# Side-chain choices in a minibinder for a flavin reductase

The target was a flavin reductase from Heyndrickxia: MDERTFRDAMGNFATGITVVLAEIDGQIHGMTVNAFMSVSLDPMLVMVSIDEKAMMYEKIIDANHFSICFLREDQQDYSMIFANQKQPNHPIQFDRFDGQPILKNPLAAITCSKYELKQAGDHMLVLGEVKNILINEGKPLLYYQGQYKKITE

The starting design was a minibinder of 86 residues: GIEAYLDQVMEAYRERNGVDEDDEDAQAYRERVDVLLYALEAADEDYEDDPYYAFYSGLGSLYAYREDGTPVPDLDAFDRLIRAAQ

Computed backbone of the complex, before any changes:
């Protein structure tokens, strides 16, 4: 079984899209992630899987707090910018929630304290304990088979 | 584009390290960053439309941001990637 077959199979699992943000020394760092899952209700835990080669890797590893923004269907540009698919030609409009940077008007934002790190092959699993949640109206931006998708109906 | 981004990286490098344009280490750093950026473009072409690579295995943003949203180079990230690449 080759790597391309694995990637194709994973692409058939439709996901939402998140942007993970952390602030270190007054600078905001972010990356687009679709490898997100809810983990536990007690304590409330979520997880993201971060590639060891990611520009943000050490920032998320060192951060005691971070935020996770679920993108709305009209926020494809944020997904592309934080995945290095589009250049940030204009300043990003950040907001503050629970003392953490978030993107403006996301579908939802979750602030986390770092709960546990677990190395898993070439990725680090980053568990966050949920501190606060913001939820907005709207429909999600989706990703399926390498394409941005939207819910119809 | 890429040249403008490299100029931003090198301006930040020179300010951080207190050196000028003629510094030999600064020129070497520019060359190493340029190689990394070229490798990233080549990898993206190989994995165009790859449903797994674009987000899960990607490098993420090349920029950090000031609180006002202004993009700035992330020198610490490049320092790490250069060390990992040897």
């Amino acid at each position: 079984m080759d790597e391309r077959t694995f990637r194709d199979a994973m692409g058939n699992f439709a996901t939402g899209i998140t942007v993970v943000l952390a602030e270190i020394d007054g600078q905001i760092h972010g990356m687009t992630v679709n490898a997100f899952m809810s983990v536990s209700l007690d304590p409330m835990l979520v997880m993201v899987s971060i590639d060891e080669k990611a520009m943000m890797y050490e920032k998320i590893i060192d951060a005691n707090h971070f935020s996770i923004c679920f993108l709305r269907e009209d926020q494809q540009d944020y997904s592309m910018i934080f995945a290095n698919q589009k250049q940030p030609n204009h300043p990003i409009q950040f907001d503050r929630f629970d003392g953490q940077p978030i993107l403006k008007n996301p579908l939802a934002a979750i602030t986390c304290s770092k709960y546990e790190l677990k190395q898993a092959g070439d990725h680090m699993l980053v568990l966050g304990e949920v501190k606060n949640i913001l939820i907005n109206e709207g429909k999600p931006l989706l990703y399926y088979q390498g394409q941005y998708k939207k819910i119809t109906e | 584009g890429i040249e403008a981004y490299l100029d931003q990286v090198m301006e930040a490098y020179r300010e951080r390290n207190g050196v000028d344009e003629d510094d030999e280490d600064a020129q070497a750093y520019r060359e190493r960053v340029d190689v990394l950026l070229y490798a990233l473009e080549a990898a993206d072409e190989d994995y165009e439309d790859d449903p797994y690579y674009a987000f899960y295995s990607g490098l993420g943003s090349l920029y950090a941001y000031r609180e006002d949203g202004t993009p700035v180079p992330d020198l610490d990230a490049f320092d790490r990637l250069i060390r990992a690449a040897q």

Let us begin with the site. The binder's third helix lay across a surface running from target Arg7 to Asn34 and Tyr143. Its two strands met target Ile28, Phe82 and Ile92, while its fourth helix sat beside target Met55 and Lys59.

Every structure and effect reported here was computed rather than measured. Each step was compared with the parent sequence, meaning the best design up to that point, and its substitutions were carried forward only if it ranked better.

## Tyr63→Ile + Arg80→Trp

The first step, Tyr63→Ile + Arg80→Trp, ranked worse than the start. On the binder's first strand, Tyr63 had hydrogen-bonded to target Gln87 and rested against Pro88, whereas isoleucine hardly reached either. In the fourth helix, tryptophan leaned on target Met55 but gave up arginine's hydrogen bond to the target Ala54 backbone. Either lost polar contact could have mattered.

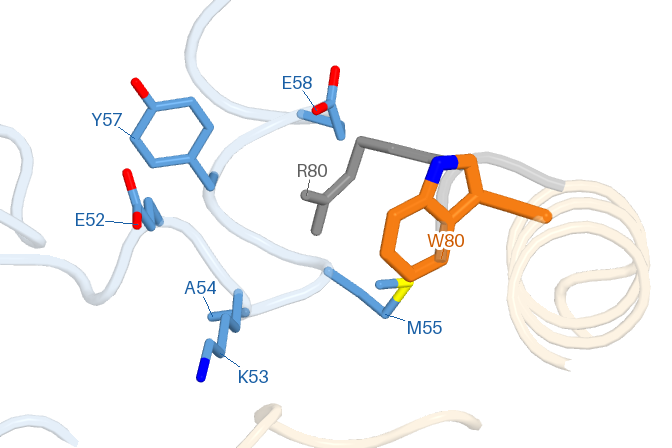
Arg80→Trp is shown near target Ala54, Met55 and Glu58, with the old side chain in gray, the new one in orange and target residues in blue. Only one of the repeated predictions is pictured each time, with dashes for its possible hydrogen bonds; the text follows the consensus of the predictions, so the two can differ.

## Ala77→Gly

Ala77→Gly was predicted to improve binding and entered the parent sequence. In the fourth helix, the alanine methyl had pressed against target Met55, while glycine only grazed Met55 and Lys59. Glycine usually costs a helix some stability, so one possible reading is that this spot was crowded and benefited from the room.

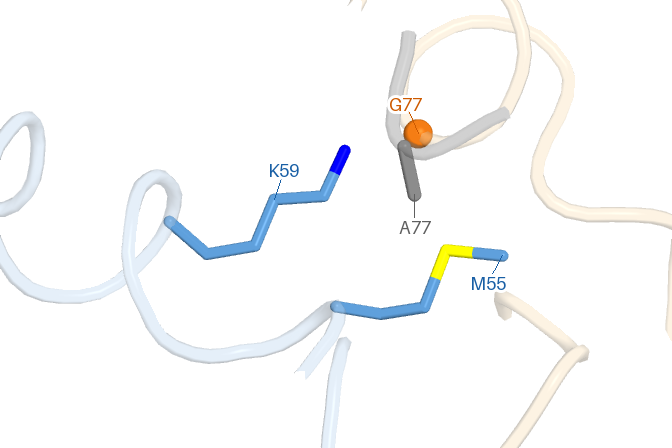
Ala77→Gly is shown beside target Met55 and Lys59.

## Leu59→Lys + Thr70→Lys

Leu59→Lys + Thr70→Lys left the ranking essentially unchanged. Binder loop position 59 kept its backbone hydrogen bond to target Met55, a bond that needs no particular side chain. On the second strand, Lys70 made fuller contact with target Pro91 than threonine had, without a net benefit for the pair.

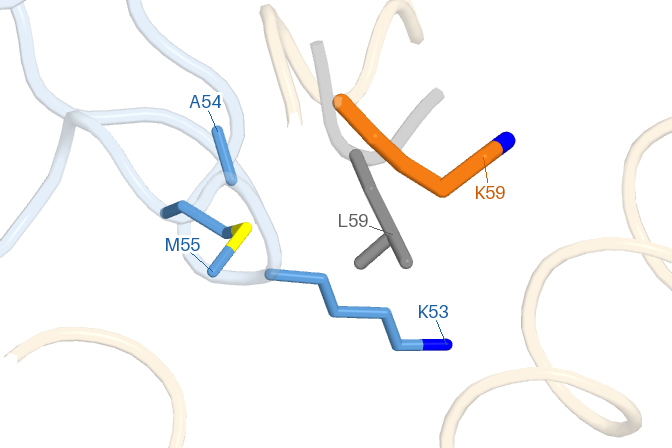
Leu59→Lys appears with target Lys53, Ala54 and Met55.

## Asp44→Lys + Ala84→Leu

Next came Asp44→Lys + Ala84→Leu, a predicted gain, and both substitutions were kept. Asp44, in the second helix, had made no lasting contact, but the longer lysine reached target Asn84 and hydrogen-bonded to its backbone. Binder position 84, in the fourth helix, had no consistent partner before or after. Elsewhere, binder Asp49 gained a salt bridge to target Arg4. Lysine's reach offered the more visible explanation, although neither substitution was tried alone.

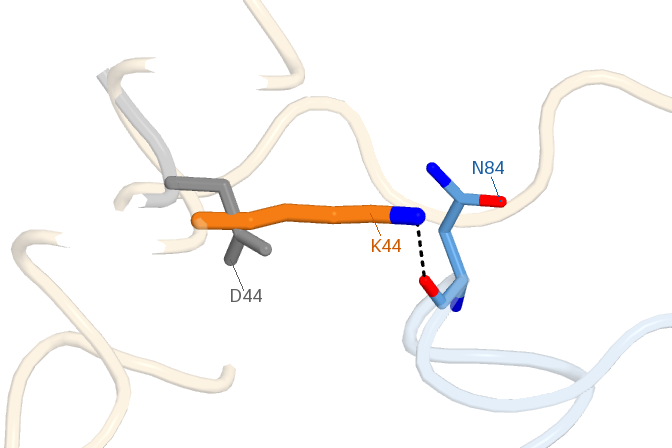
Asp44→Lys is drawn next to target Asn84.

## Gly69→Tyr

Gly69→Tyr was predicted to destabilize the complex. On the second strand, glycine had formed a backbone hydrogen bond with target Ile92. Tyrosine traded it for side-chain contact with target Ile28, Ile92 and Phe94, and binder Glu67 lost its salt bridge to target Arg96. The ring probably pushed the strand out of position despite finding hydrophobic neighbors.

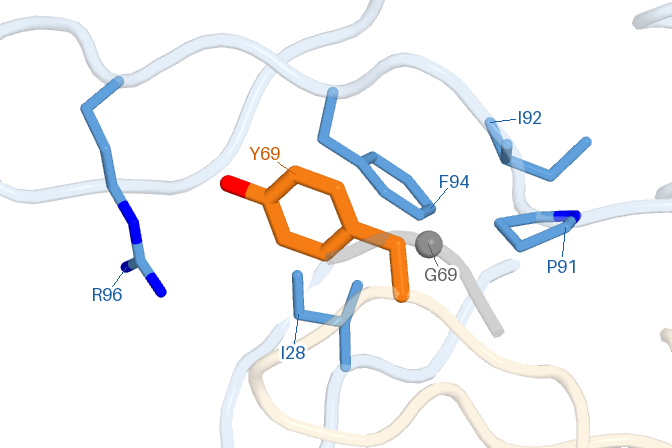
Gly69→Tyr is seen among target Ile28, Ile92, Phe94 and Arg96.

## Gly60→Asn + Asp74→Ser

With Gly60→Asn + Asp74→Ser, both in binder loops, the design ranked worse. Asparagine settled against target Met31, Ala54 and Met55, where glycine had made little contact, and neighboring binder Leu59 lost its backbone bond to Met55. Serine, being uncharged, gave up the salt bridge to target Lys59, though binder Asp76 took over that partner. Loop distortion was a plausible cause, but the two effects could not be separated.

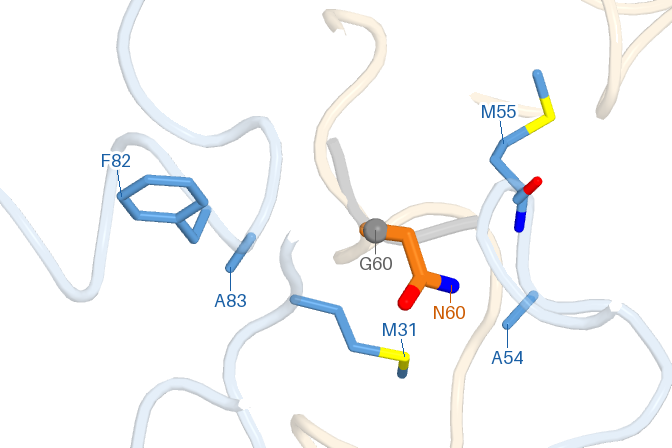
Gly60→Asn is shown with target Met31, Ala54 and Met55.

## Leu59→Val + Ile82→Leu

Leu59→Val + Ile82→Leu was predicted to be tolerated, ranking level with the parent sequence. The shorter valine lost leucine's contact with target Lys53 but preserved the backbone bond to target Met55. Binder position 82, in the fourth helix, stayed out of the interface with either side chain.

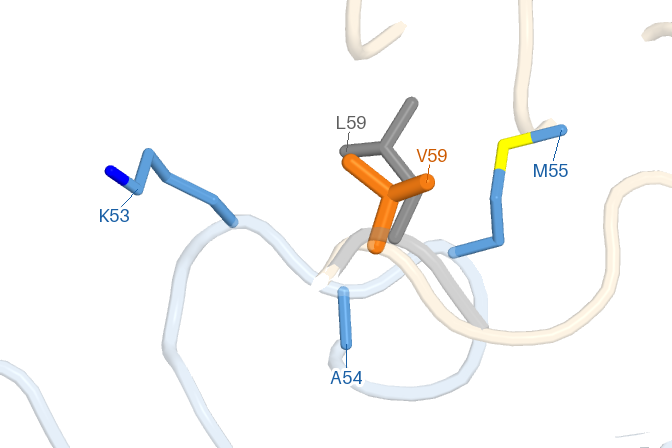
Leu59→Val is pictured beside target Lys53, Ala54 and Met55.

## Asp50→Leu + Tyr65→Phe

A predicted loss followed Asp50→Leu + Tyr65→Phe. In the loop before the third helix, Asp50 had formed a salt bridge with target Arg7, and leucine found no partner. On the first strand, Phe65 retained tyrosine's backbone bond to target Ile28 and its contacts with Phe82, Pro88, Ile92 and Phe94. That pointed toward the missing charge, without excluding a role for the tyrosine hydroxyl.

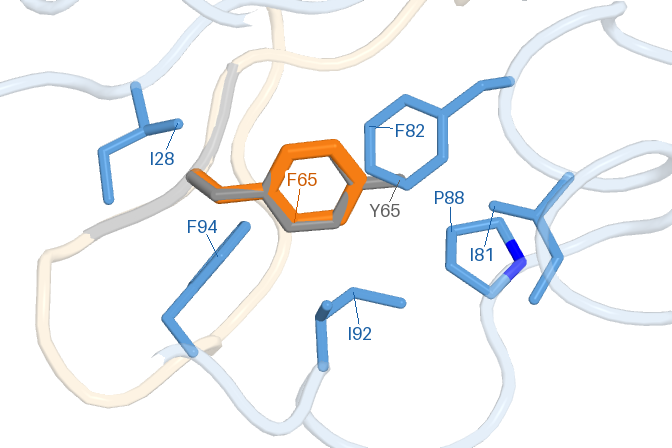
Tyr65→Phe appears among target Ile28, Phe82, Pro88, Ile92 and Phe94.

## Leu40→Ile

Leu40→Ile made no appreciable difference to the ranking. From the second helix, both isomers only brushed target Asn84, so moving the side chain's branch point presumably changed little that the target encountered.

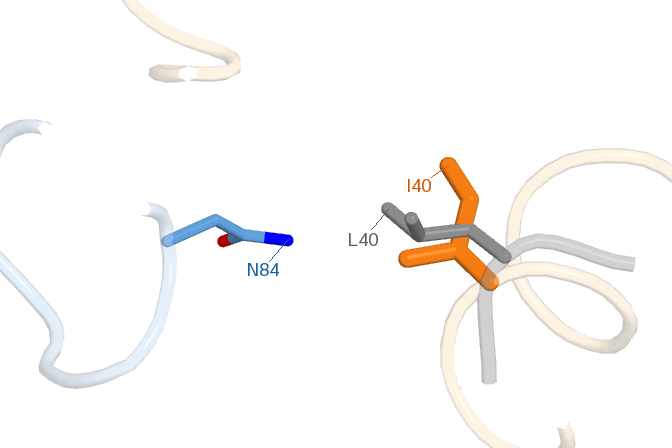
Leu40→Ile is shown near target Asn84.

## Lys44→Glu + Tyr52→Lys

Lys44→Glu + Tyr52→Lys was predicted to impair binding. Glutamate could not donate lysine's hydrogen bond to the target Asn84 backbone. In the third helix, Tyr52 had laid its ring against target Arg7 and Met10, whereas Lys52 met target Gln145 instead. Each substitution removed an interaction, and both may have contributed.

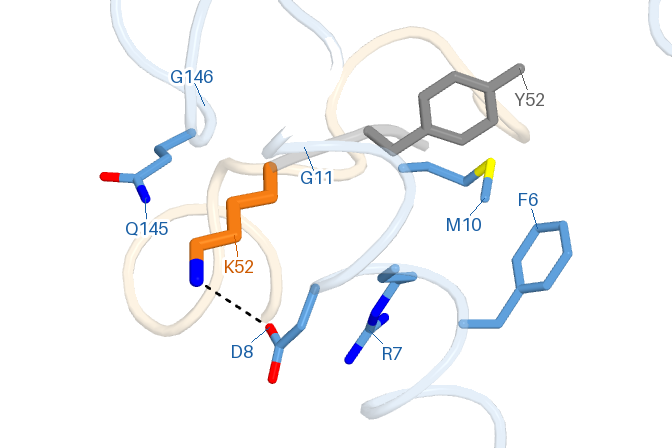
Tyr52→Lys is drawn with target Arg7, Met10 and Gln145.

## Gly77→Pro

Gly77→Pro ranked worse than the parent sequence. Proline restored the contact with target Met55 that glycine had largely avoided, while binder Ser61 lost its backbone bond to target Phe82. Recall that alanine here also touched Met55 and also ranked below glycine. Crowding would fit both results, and proline may additionally have strained the helix.

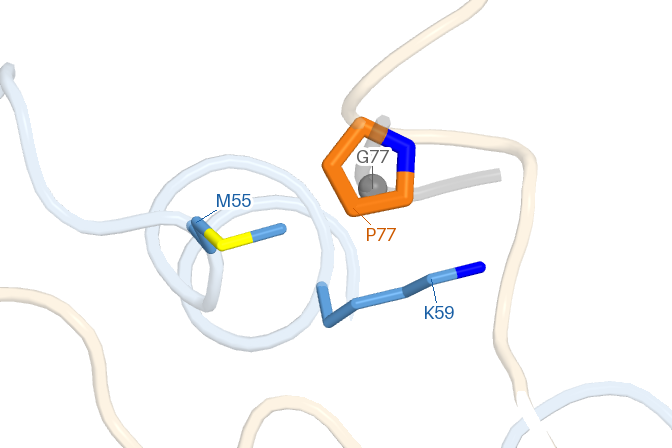
Gly77→Pro is seen next to target Met55 and Lys59.

## Phe55→Tyr

Phe55→Tyr, which added just a hydroxyl, was predicted to be damaging. From the third helix, phenylalanine had nestled among target Thr32, Asn34, Tyr143 and Tyr148. Tyrosine lost those contacts and lay against target Ala35. The pocket apparently lacked either the room or a suitable partner for a polar tip on the ring.

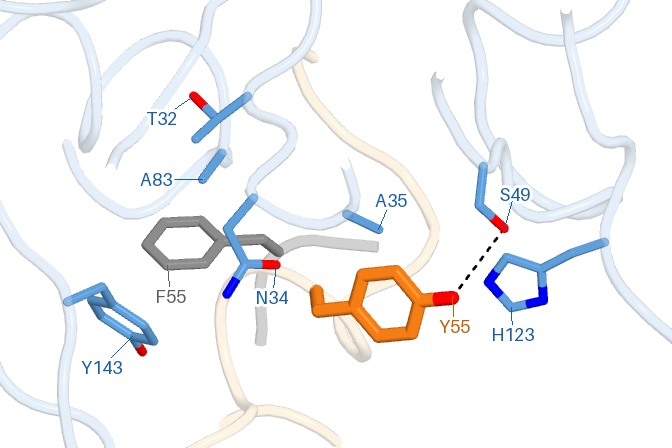
Phe55→Tyr is shown among target Thr32, Asn34, Ala35 and Tyr143.

## Leu62→Pro + Tyr65→Gln

Leu62→Pro + Tyr65→Gln ranked far worse. In the parent sequence, loop residue Leu62 had touched target Met55 and Asn84, and Tyr65 had covered the hydrophobic patch around target Phe82 and Phe94. The variant could not be placed reliably on the target, so its contacts were unknown. Proline may have distorted the approach to the first strand, and glutamine may have been too polar for the patch.

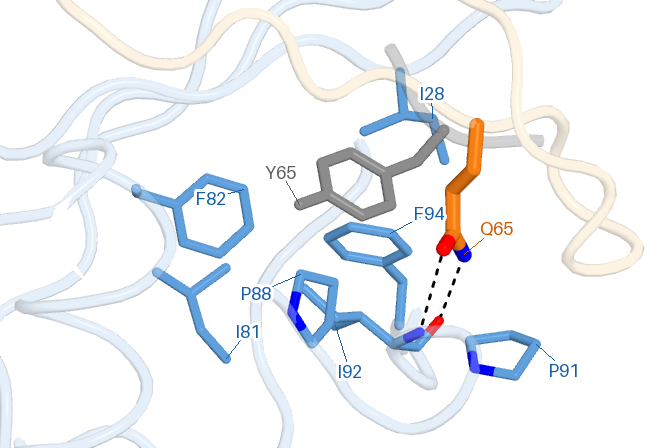
Tyr65→Gln is pictured with target Ile28, Phe82, Ile92 and Phe94.

## Asp50→Thr + Tyr65→Phe

For Asp50→Thr + Tyr65→Phe, the outcome was a predicted loss. Threonine only skimmed target Arg4 and Asp8, and the salt bridges from binder positions 49 and 50 to target Arg4 and Arg7 both disappeared. Phe65 again kept tyrosine's contacts. A neutral polar group thus seemed a poor replacement for the acid, although both substitutions at position 50 came paired with Phe65.

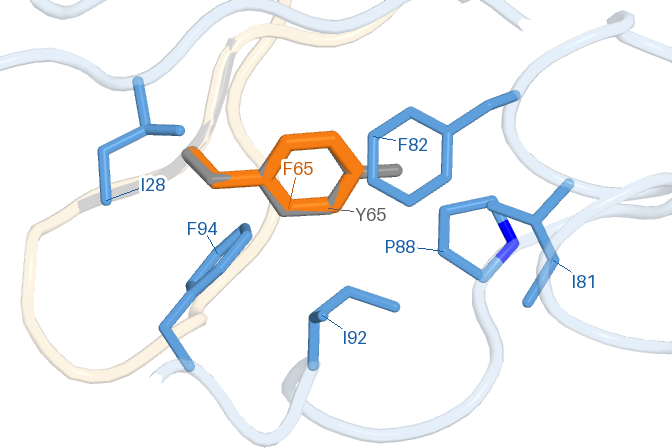
Tyr65→Phe is drawn beside target Phe82, Pro88, Ile92 and Phe94.

## Glu67→Pro

Glu67→Pro ranked about the same as the parent sequence. In the loop between the strands, glutamate had formed a salt bridge with target Arg96 while sitting near the like-charged target Glu23. Proline made only glancing contacts. Removing an attraction and a repulsion together may have roughly balanced out.

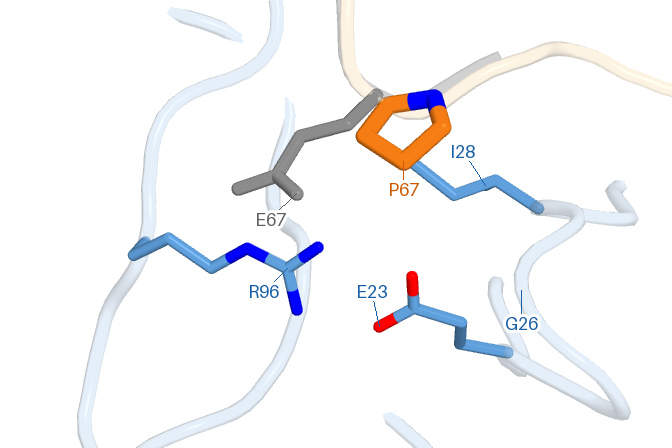
Glu67→Pro appears near target Glu23, Gly26, Ile28 and Arg96.

## Phe55→Pro + Leu59→Ala

Together, Phe55→Pro + Leu59→Ala were predicted to destabilize the complex. Proline left the phenylalanine pocket largely empty, scarcely reaching target Asn34. Alanine lost contact with target Lys53 but held the backbone bond to Met55. Since binder position 59 had accepted other side chains, the missing ring was the likelier cause.

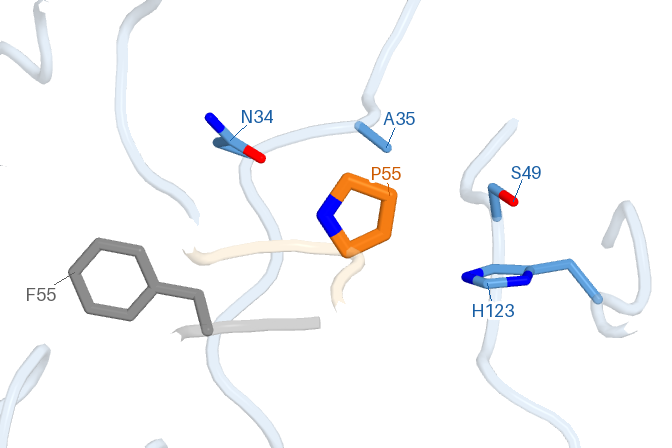
Phe55→Pro is shown near target Asn34, Ala35, Ser49 and His123, with the old binder overlaid on the new pose.

## Leu59→Val + Arg80→His

Leu59→Val + Arg80→His was predicted to be advantageous, and both substitutions were retained. Valine kept the backbone bond to target Met55 and shifted its side-chain contact from target Lys53 to Met55. Like arginine, histidine bonded to the target Glu52 backbone and rested on Tyr57 and Glu58. It lost the bond to target Ala54 and replaced the Glu58 salt bridge with a hydrogen bond. Valine's earlier neutral showing, in a different pair, hinted that the more compact histidine helped, alone or in combination.

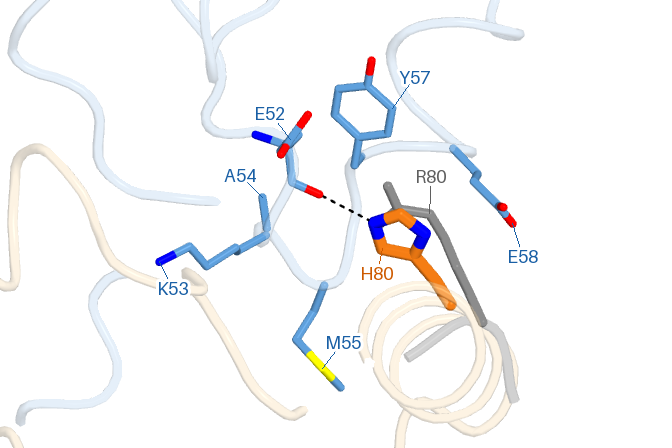
Arg80→His is seen with target Glu52, Ala54, Tyr57 and Glu58.

## Asp44→Lys + Leu59→Val + Ala77→Gly + Arg80→His + Ala84→Leu

The best design overall carried these five substitutions: GIEAYLDQVMEAYRERNGVDEDDEDAQAYRERVDVLLYALEAAKEDYEDDPYYAFYSGVGSLYAYREDGTPVPDLDGFDHLIRLAQ

It ranked far better than the start, and its interface was predicted with confidence. In this complex, binder Leu81 and Leu84 lay against target Lys53, and binder Arg83 formed a salt bridge with target Glu58.

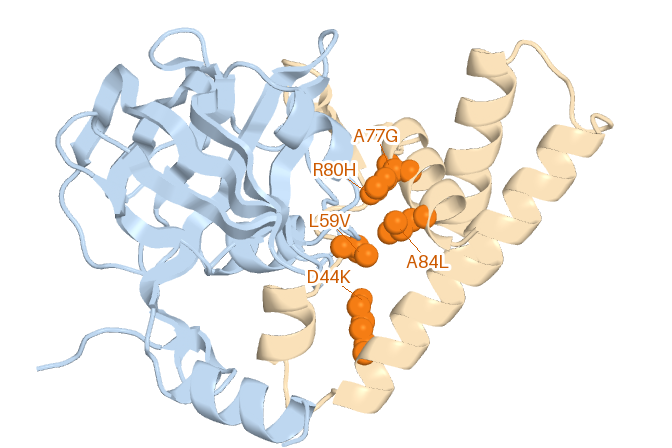
The final complex is shown with the target in pale blue, the binder in pale orange and the side chains that differ from the start as orange spheres.

So what did this target want from a binder? The predictions favored phenylalanine at binder position 55, in the pocket by target Thr32, Asn34 and Tyr143. They also favored designs keeping Tyr65 on the hydrophobic patch around target Phe82, with Leu62 and Tyr63 nearby, and Asp50 and Tyr52 against target Arg7. A long hydrogen-bond donor at position 44 appeared to suit target Asn84, as did a compact polar ring at 80 beside target Glu58. Apart from position 55, these preferences rested on paired substitutions.

Where the chains came close, the predictions favored glycine, at binder positions 69 and 77 and possibly 60. Positions 40, 59, 67 and 82 allowed some variation, with position 59 holding target Met55 through its backbone. The changes to avoid, by these predictions, were added bulk at those glycines, a hydroxyl on the ring at 55 and, less certainly, loss of the acid at 50, loss of the rings at 52, 55 and 65, or proline at 62.